Researcher: The target is a putative pre-16S rRNA nuclease from Actinomycetota.

Target sequence: MRALALDLGSKRIGVAVSDSDGRVATPITTIHRSGNRARDHRAVADLVAEWEAEIVVVGLPLSLDGSVGKAAKRALAEVRNLGATLSVPVETYDERLTTVTAERVLVEQQLDGRARRQVVDQVAASIILQAWLDHRANTPPGDTPPDDSSGPMTAVDASDG

Starting minibinder: PSPREMQAMEMFITHYKVAKGPEDFIIRLNRVLEEFEPDSSQGKATRDAIEYFKKNPPKSLSELIEVLFNQ

Modelled complex:
Amino acid sequence: MRALALDLGSKRIGVAVSDSDGRVATPITTIHRSGNRARDHRAVADLVAEWEAEIVVVGLPLSLDGSVGKAAKRALAEVRNLGATLSVPVETYDERLTTVTAERVLVEQQLDGRARRQVVDQVAASIILQAWLDHRANTPPGDTPPDDSSGPMTAVDASDG
Amino acid sequence: PSPREMQAMEMFITHYKVAKGPEDFIIRLNRVLEEFEPDSSQGKATRDAIEYFKKNPPKSLSELIEVLFNQ
Repeated sequence: MRALALDLGSKRIGVAVSDSDGRVATPITTIHRSGNRARDHRAVADLVAEWEAEIVVVGLPLSLDGSVGKAAKRALAEVRNLGATLSVPVETYDERLTTVTAERVLVEQQLDGRARRQVVDQVAASIILQAWLDHRANTPPGDTPPDDSSGPMTAVDASDG
Repeated sequence: PSPREMQAMEMFITHYKVAKGPEDFIIRLNRVLEEFEPDSSQGKATRDAIEYFKKNPPKSLSELIEVLFNQ
């Protein structure tokens, strides 16, 4: 299954794609936001078609405590719009599981100007995608993981954490 | 570095971040190599990275980035 991942930045959208077997994430491009969201989402749709992606994965920038801050709210709203535009499913993936926010800071500190921005955008997208692919590989489709069968924490028990 | 070499370096950063240790990192770089044609810029960069990081496992992401972008 080929997947495409997006890092939804304020000025740019980082894009990565997997191979057809869903093993390896490759950073492919950065979409520079035009100021017109519909135009930007058409550019995403064109990439989905070009790469024959079967799913889109969007990084969800939750706060470290899991709360939905301003960035996560904006990302969720844009994901809804993408879902209405794209012909393939759109999923979110929790960026805290990838530590991509910390890596963006480290990359920005190690690189010079123009290269830094390109690397940050595309690396963030590829880290999100690779983490998502690795998670799927650890949970094969024909071997459904135990959900919460061995003593699950229900939604009513979330207050303990 | 060219756009294609940058792509490969970004994949090395990606796979270092998700790898479970130095040996897993090399295994992952060999999978990355399989995605490129052998004579491509990305294929050459990946082979060079495998050779270098086998001998010089990066101790941190910062060290990896410095090696990749200061060569």

Modeller: All structures and binding changes here are a computational model's predictions, not measurements.

Researcher: The first trial makes the swaps E35Q/I65L in the binder. What happens?

Modeller: The pair is predicted to be very harmful. Originally, binder Glu35 lies against target Val24 and the like-charged Asp19, while binder Ile65 meets target Val107, Gln110 and Leu111. Glutamine removes a negative charge and leucine moves a branch, but the variant cannot be placed reliably, so the cause is unclear.

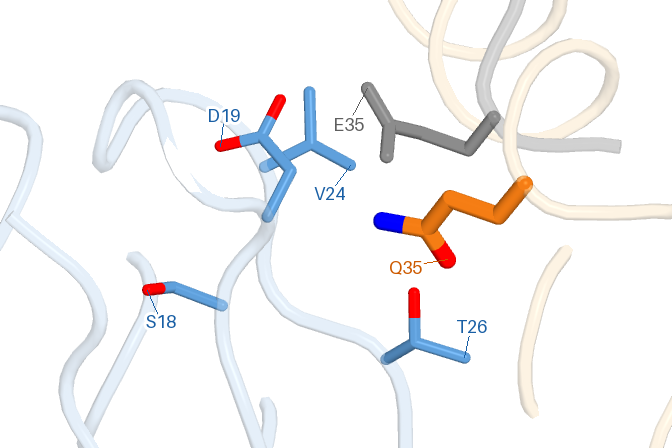
E35Q near target Asp19 and Val24, with the old side chain gray, the new one orange and target residues blue. Only one of the repeated predictions is pictured each time, with dashes for its possible hydrogen bonds; some don't hold up in repeat predictions, and the text doesn't count them.

Researcher: What about L61Y/E66A, both in the binder's fourth helix?

Modeller: They are expected to hurt badly. Leu61 rests against target Glu103, and Glu66 grazes target Gln110. Tyrosine's ring might crowd the site, but the variant's position is uncertain and neither swap is isolated.

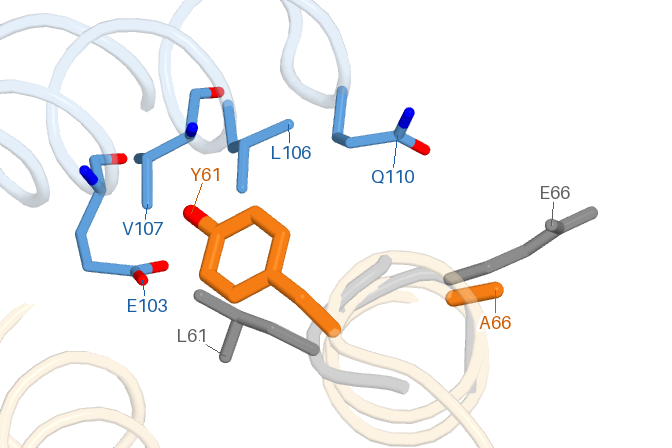
L61Y/E66A overlaid on the earlier pose, near target Glu103, Leu106, Val107 and Gln110.

Researcher: And M11H, in the first helix?

Modeller: It comes out far behind in the prediction, without a dependable binding arrangement. Binder Met11 lies across Thr26 and Pro27 on a target strand. A rigid, polar ring may follow that surface less well than flexible methionine.

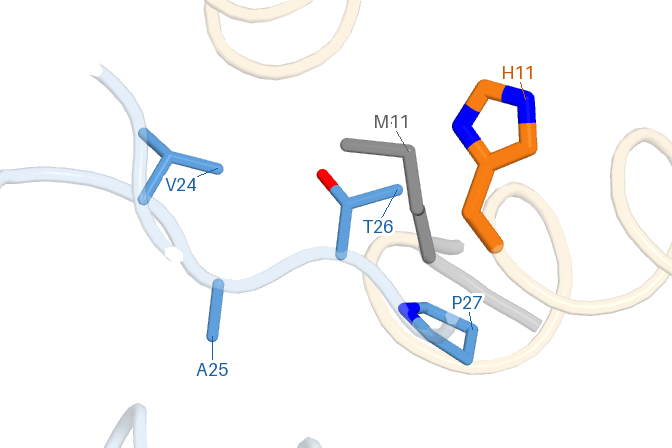
M11H beside target Thr26 and Pro27.

Researcher: How does M11R fare?

Modeller: This too is predicted to be very harmful, and its placement is unresolved. Arginine is flexible, but longer and charged, so flexibility alone seems insufficient beside target Thr26 and Pro27.

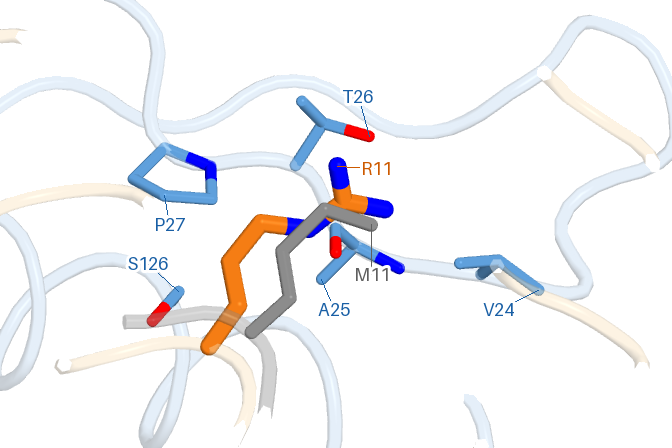
M11R overlaid on the earlier pose, near target Thr26 and Pro27.

Researcher: What does R28A/F69L do?

Modeller: Expect it to hurt considerably. Arg28, in the binder's second helix, forms a salt bridge with target Asp134, and binder Phe69 touches target Leu111. Alanine cannot keep the bridge, and leucine offers less surface than phenylalanine. Either could matter, though no trustworthy complex emerges. The starting design remains the current lead.

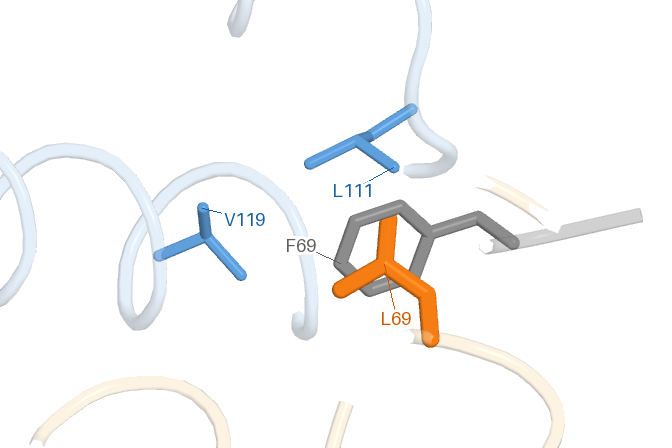
F69L overlaid on the earlier pose, near target Leu111 and Val119.

Researcher: Next is H15Q/I65L.

Modeller: This comes out far ahead in the prediction and becomes the current lead. Binder His15 simply rested against target Gln130, whereas Gln15 also hydrogen-bonds to it, as paired amides can. Leu65 keeps none of isoleucine's contacts steadily, and binder Met11 and Leu61 lose touch with target Pro27 and Glu103, respectively. The hydrogen bond is a plausible explanation, but H15Q is not tested alone.

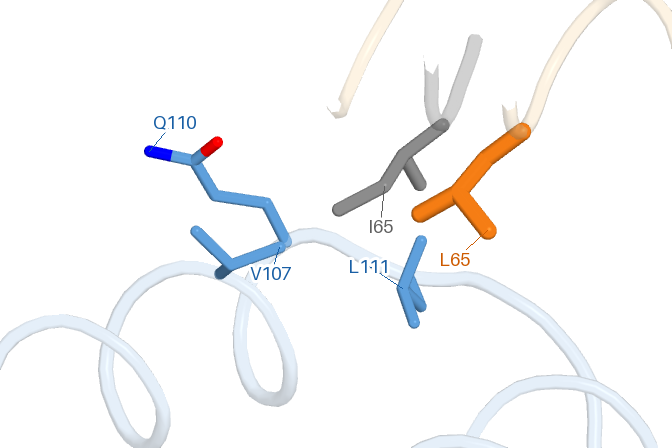
I65L near target Val107, Gln110 and Leu111.

Researcher: On that background, what about M11I/V32A/E34D?

Modeller: The combination is predicted to be strongly harmful, and the binder shifts. Ile11 still meets target Thr26, and Ala32, like valine, only brushes target Val24. Binder Glu34's salt bridge to target Arg23 disappears, perhaps because aspartate is shorter. Binder Glu35 also approaches the like-charged target Asp21. The swaps' separate effects are unknown.

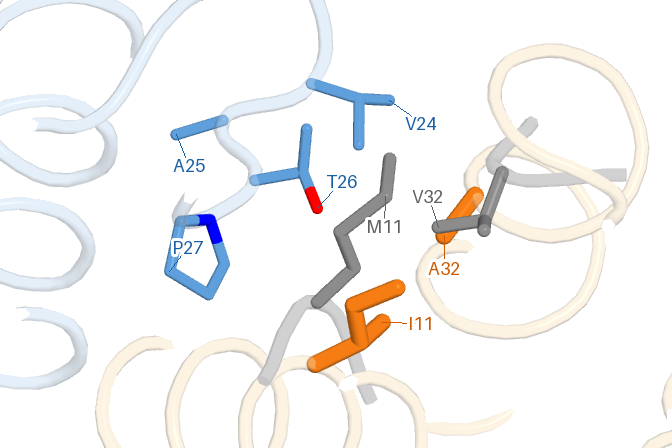
M11I and V32A beside the target stretch from Val24 to Pro27.

Researcher: And M11G/I13M?

Modeller: In the prediction, it falls far behind the current lead. Gly11 gives up the contact with target Thr26 and scarcely reaches Pro27, while Met13 retains isoleucine's contact with target Val123. Glycine removes a nonpolar side chain and tends to loosen helices, which could explain the loss.

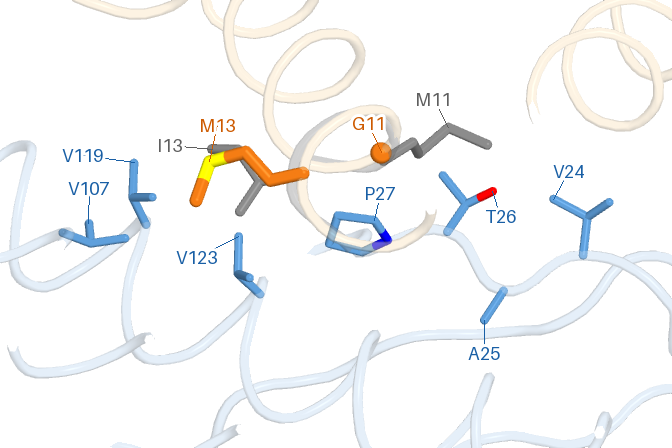
I13M and M11G with target Thr26, Pro27, Val119 and Val123.

Researcher: What happens with M11S alone?

Modeller: It is expected to hurt greatly. Serine only skims target Thr26 and Pro27, the binder moves, and its Glu34 loses the bridge to target Arg23. New contacts elsewhere, including binder Leu61 with target Glu103 and Leu106, do not compensate. Methionine's nonpolar reach may help seat the helix.

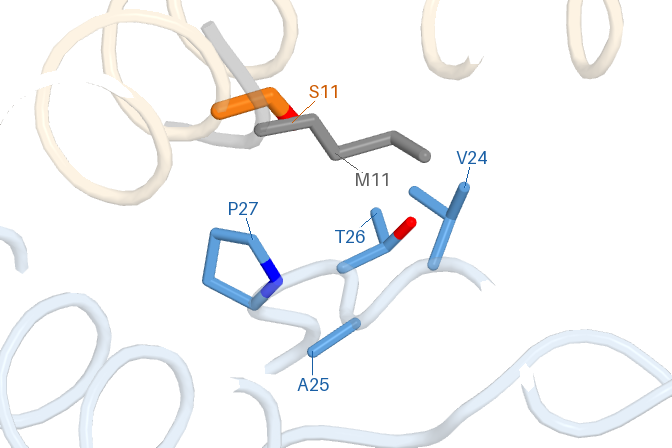
M11S beside target Thr26 and Pro27.

Researcher: How about V32Q, in the second helix?

Modeller: That is predicted to be harmless, with no clear gain, so it is not kept. Both side chains make only glancing contact with target Val24, suggesting a peripheral position. A few contacts appear elsewhere without changing the outcome.

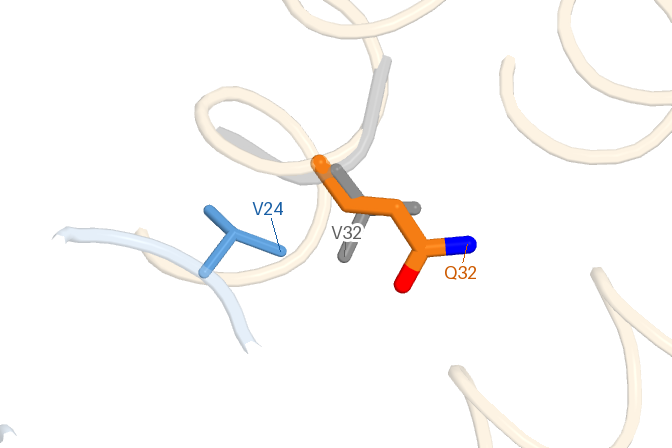
V32Q near target Val24, with the old binder overlaid on the new pose.

Researcher: What follows from V18L/E35H/N70Q?

Modeller: It comes out far behind in the prediction. In the current lead, binder Val18 meets target Gln130, Glu35 meets target Asp19 and Val24, and Asn70 grazes target Arg116. Each replacement is bulkier, but without a credible complex, crowding is only a guess.

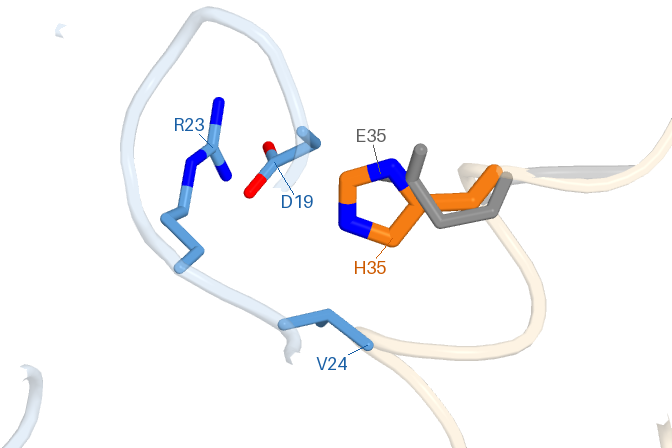
E35H overlaid on the earlier pose, near target Asp19, Arg23 and Val24.

Researcher: And R4E/M6E/E10L, along the first helix?

Modeller: These swaps are expected to hurt. Position 4 has no lasting target contact either way. Glu6 loses methionine's contact with target Val119 and just brushes Gln118. Leu10 keeps glutamate's contacts with target Pro27, Val119 and Gln122, but misses Val123. The binder shifts, and its Thr14 loses a hydrogen bond to target Ser126. Putting charge near Val119 may contribute.

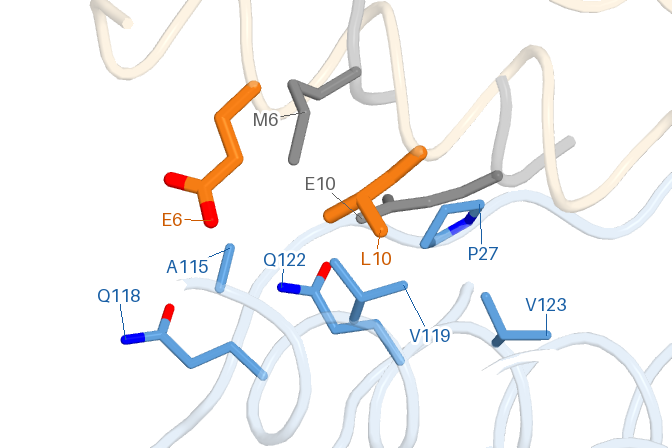
E10L and M6E near target Pro27, Gln118, Val119, Gln122 and Val123.

Researcher: What does T14L do?

Modeller: It is predicted to be very harmful, leaving the binder's placement in doubt. Binder Thr14 nestles against target Ser126, Ile127 and Gln130, hydrogen-bonding to Ser126. Leucine lacks the hydroxyl and needs more room, so this site probably prefers something small and polar.

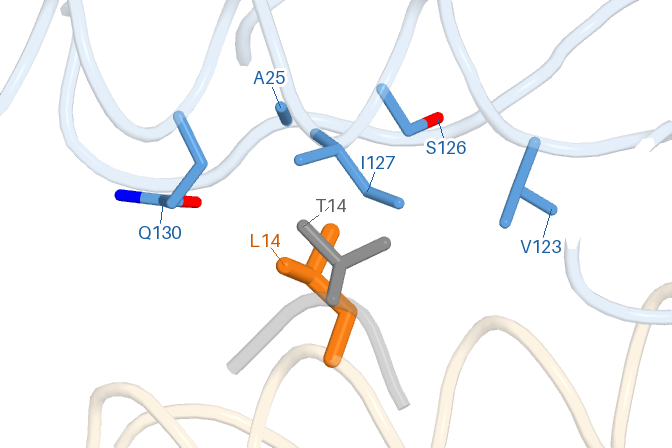
T14L near target Ser126, Ile127 and Gln130.

Researcher: How does Q7H/R28I/E35N turn out?

Modeller: Far behind in the prediction, with no reliable arrangement to inspect. Binder Gln7 normally touches target Thr26 and hydrogen-bonds to the backbone of Pro27, a geometry histidine may not match. Ile28 cannot form the bridge to target Asp134, and Asn35 shortens the side chain facing target Asp19 and Val24. The blame cannot be divided.

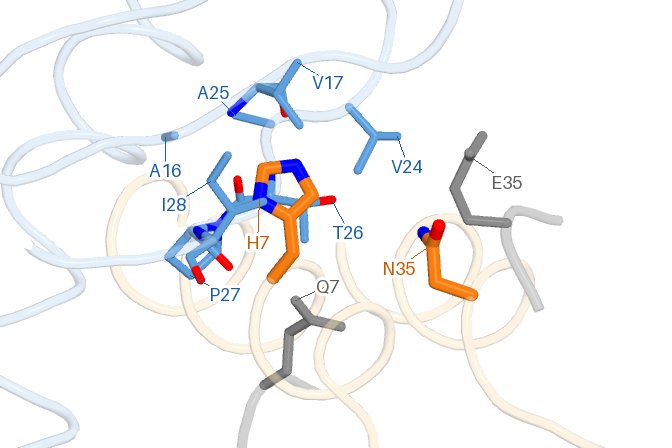
Q7H and E35N overlaid on the earlier pose, near target Val24, Thr26 and Pro27.

Researcher: What about E10M?

Modeller: This swap is predicted to be helpful and joins the current lead. Methionine touches the same target residues as glutamate: Pro27, Val119, Gln122 and Val123. That patch is mostly nonpolar, so an uncharged chain probably avoids the cost of stripping water from a carboxylate. Binder Met11 also regains target Pro27, and binder Leu61 meets target Glu103 and Leu106. The earlier leucine here came with other swaps, so it is not a clean comparison.

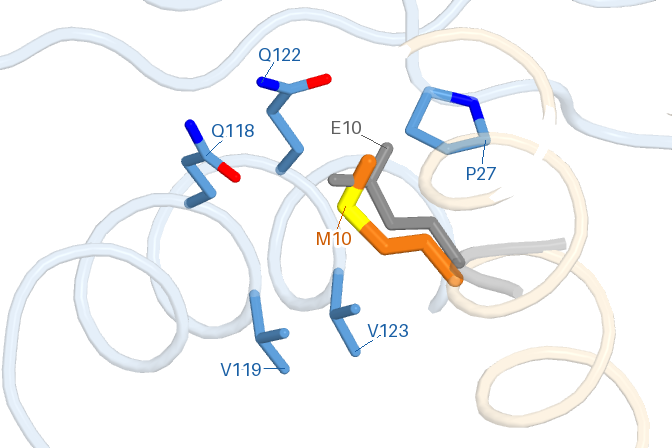
E10M among target Pro27, Val119, Gln122 and Val123.

Researcher: And K17T/E35Q/K44R on top of that?

Modeller: Together they are expected to help, and all are carried forward. Thr17 gives up lysine's salt bridge to target Glu103, but still touches Glu103 and Ile127, and its backbone hydrogen-bonds to target Thr99. Gln35 stays against target Asp19 and Val24 without the charge repulsion. Position 44 has no steady target contact before or after. Binder Ser62 also gains hydrogen bonds to target Gln110. Relieving repulsion may help, but E35Q was also in the unfavorable first trial and cannot take sole credit.

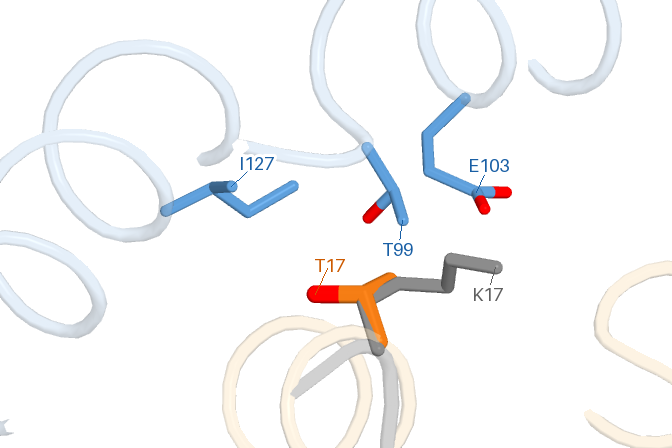
K17T near target Thr99, Glu103 and Ile127.

Researcher: What is the effect of R28H/R31Y?

Modeller: The prediction puts it far behind the current lead. His28 touches target Gln130 in place of arginine's bridge to Asp134. Tyr31 removes a positive charge beside target Arg23 and adds contact with Val24, yet binder Gln7 and Met11 lose target Thr26, and Met10 loses target Val123. The missing bridge and disturbed first helix may outweigh that relief.

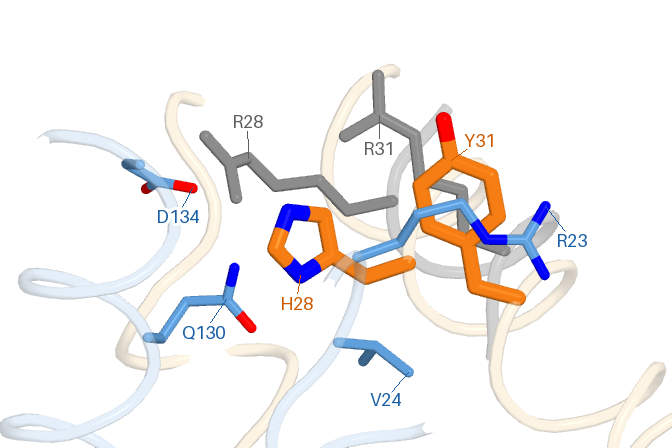
R31Y and R28H near target Arg23, Val24, Gln130 and Asp134.

Researcher: And R28K/Q35R/E66P?

Modeller: That set is predicted to be harmful. Lys28 keeps the charge but hardly reaches target Asp134. Arg35 retains contact with target Asp19 and Val24 without forming a salt bridge. Pro66 sits more closely against target Gln110, but binder Ser62 loses its hydrogen bonds there, possibly because proline distorts the helix. Binder Glu34's bridge to target Arg23 also goes.

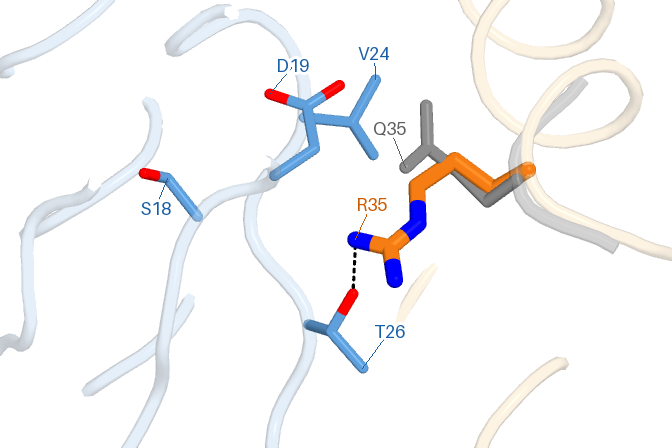
Q35R near target Asp19 and Val24.

Researcher: How does M11N/I13M compare?

Modeller: It is expected to hurt, so the current lead stands. Asn11 makes only faint contact with target Thr26 and Pro27. Met13 reaches target Val119 as well as Val123, but binder Thr14 and Gln15 no longer rest against target Gln130. A poorer fit at position 11 would agree with the other swaps there, although I13M could contribute.

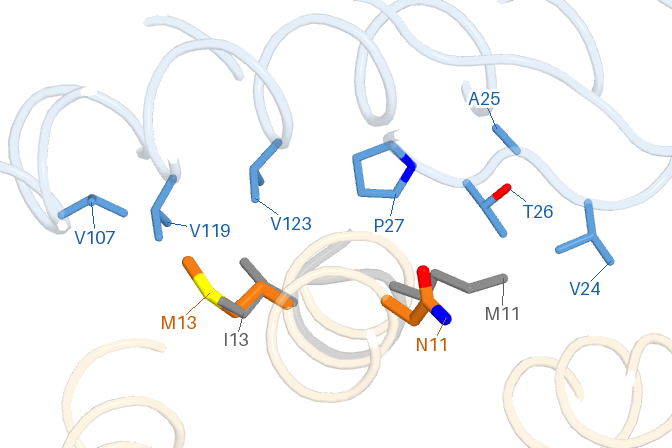
I13M and M11N with target Thr26, Pro27, Val119 and Val123.

Researcher: Which design is best overall?

Modeller: The one carrying E10M/H15Q/K17T/E35Q/K44R/I65L. It comes out far ahead of the start in the prediction, with a confidently modelled interface.

Final sequence: PSPREMQAMMMFITQYTVAKGPEDFIIRLNRVLEQFEPDSSQGRATRDAIEYFKKNPPKSLSELLEVLFNQ

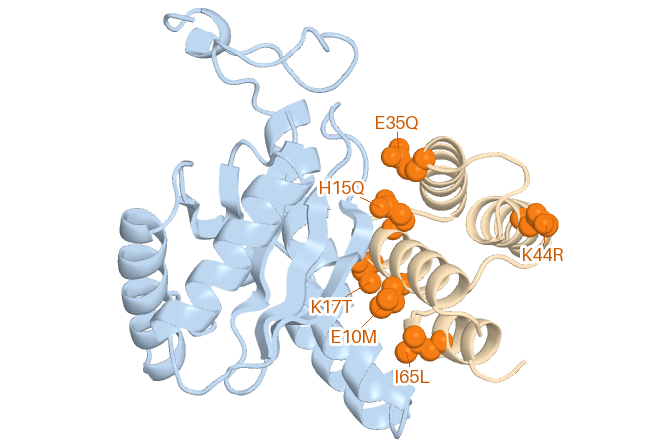
The whole final complex, with the target pale blue, the binder pale orange and side chains that differ from the start as orange spheres.

Researcher: What does this target want from a binder?

Modeller: The predictions favor a first helix that combines nonpolar contact with well-placed hydrogen bonds. The clearest evidence supports flexible methionines at binder position 10, against target Pro27, Val119 and Val123, and at 11, across target Thr26 and Pro27, plus a small hydroxyl-bearing threonine at 14 for target Ser126. Less directly, they favor glutamines at 7 and 15 for the target's Pro27 backbone and Gln130, and accept threonine at 17.

On the second helix, they favor Arg28 and Glu34, long enough to bridge to target Asp134 and Arg23, with neutral Gln35 beside target Asp19. On the fourth, Ser62 hydrogen-bonds to target Gln110, while Leu61, Leu65 and Phe69 cover the surface around target Leu106, Val107 and Leu111. Those preferences rest on contacts and combined swaps, so they are less certain.

The predictions argue against charge at binder position 10, small, polar or charged replacements at 11, and a bulky nonpolar residue at 14. Shortening the salt-bridging side chains or putting proline in the fourth helix also looks risky.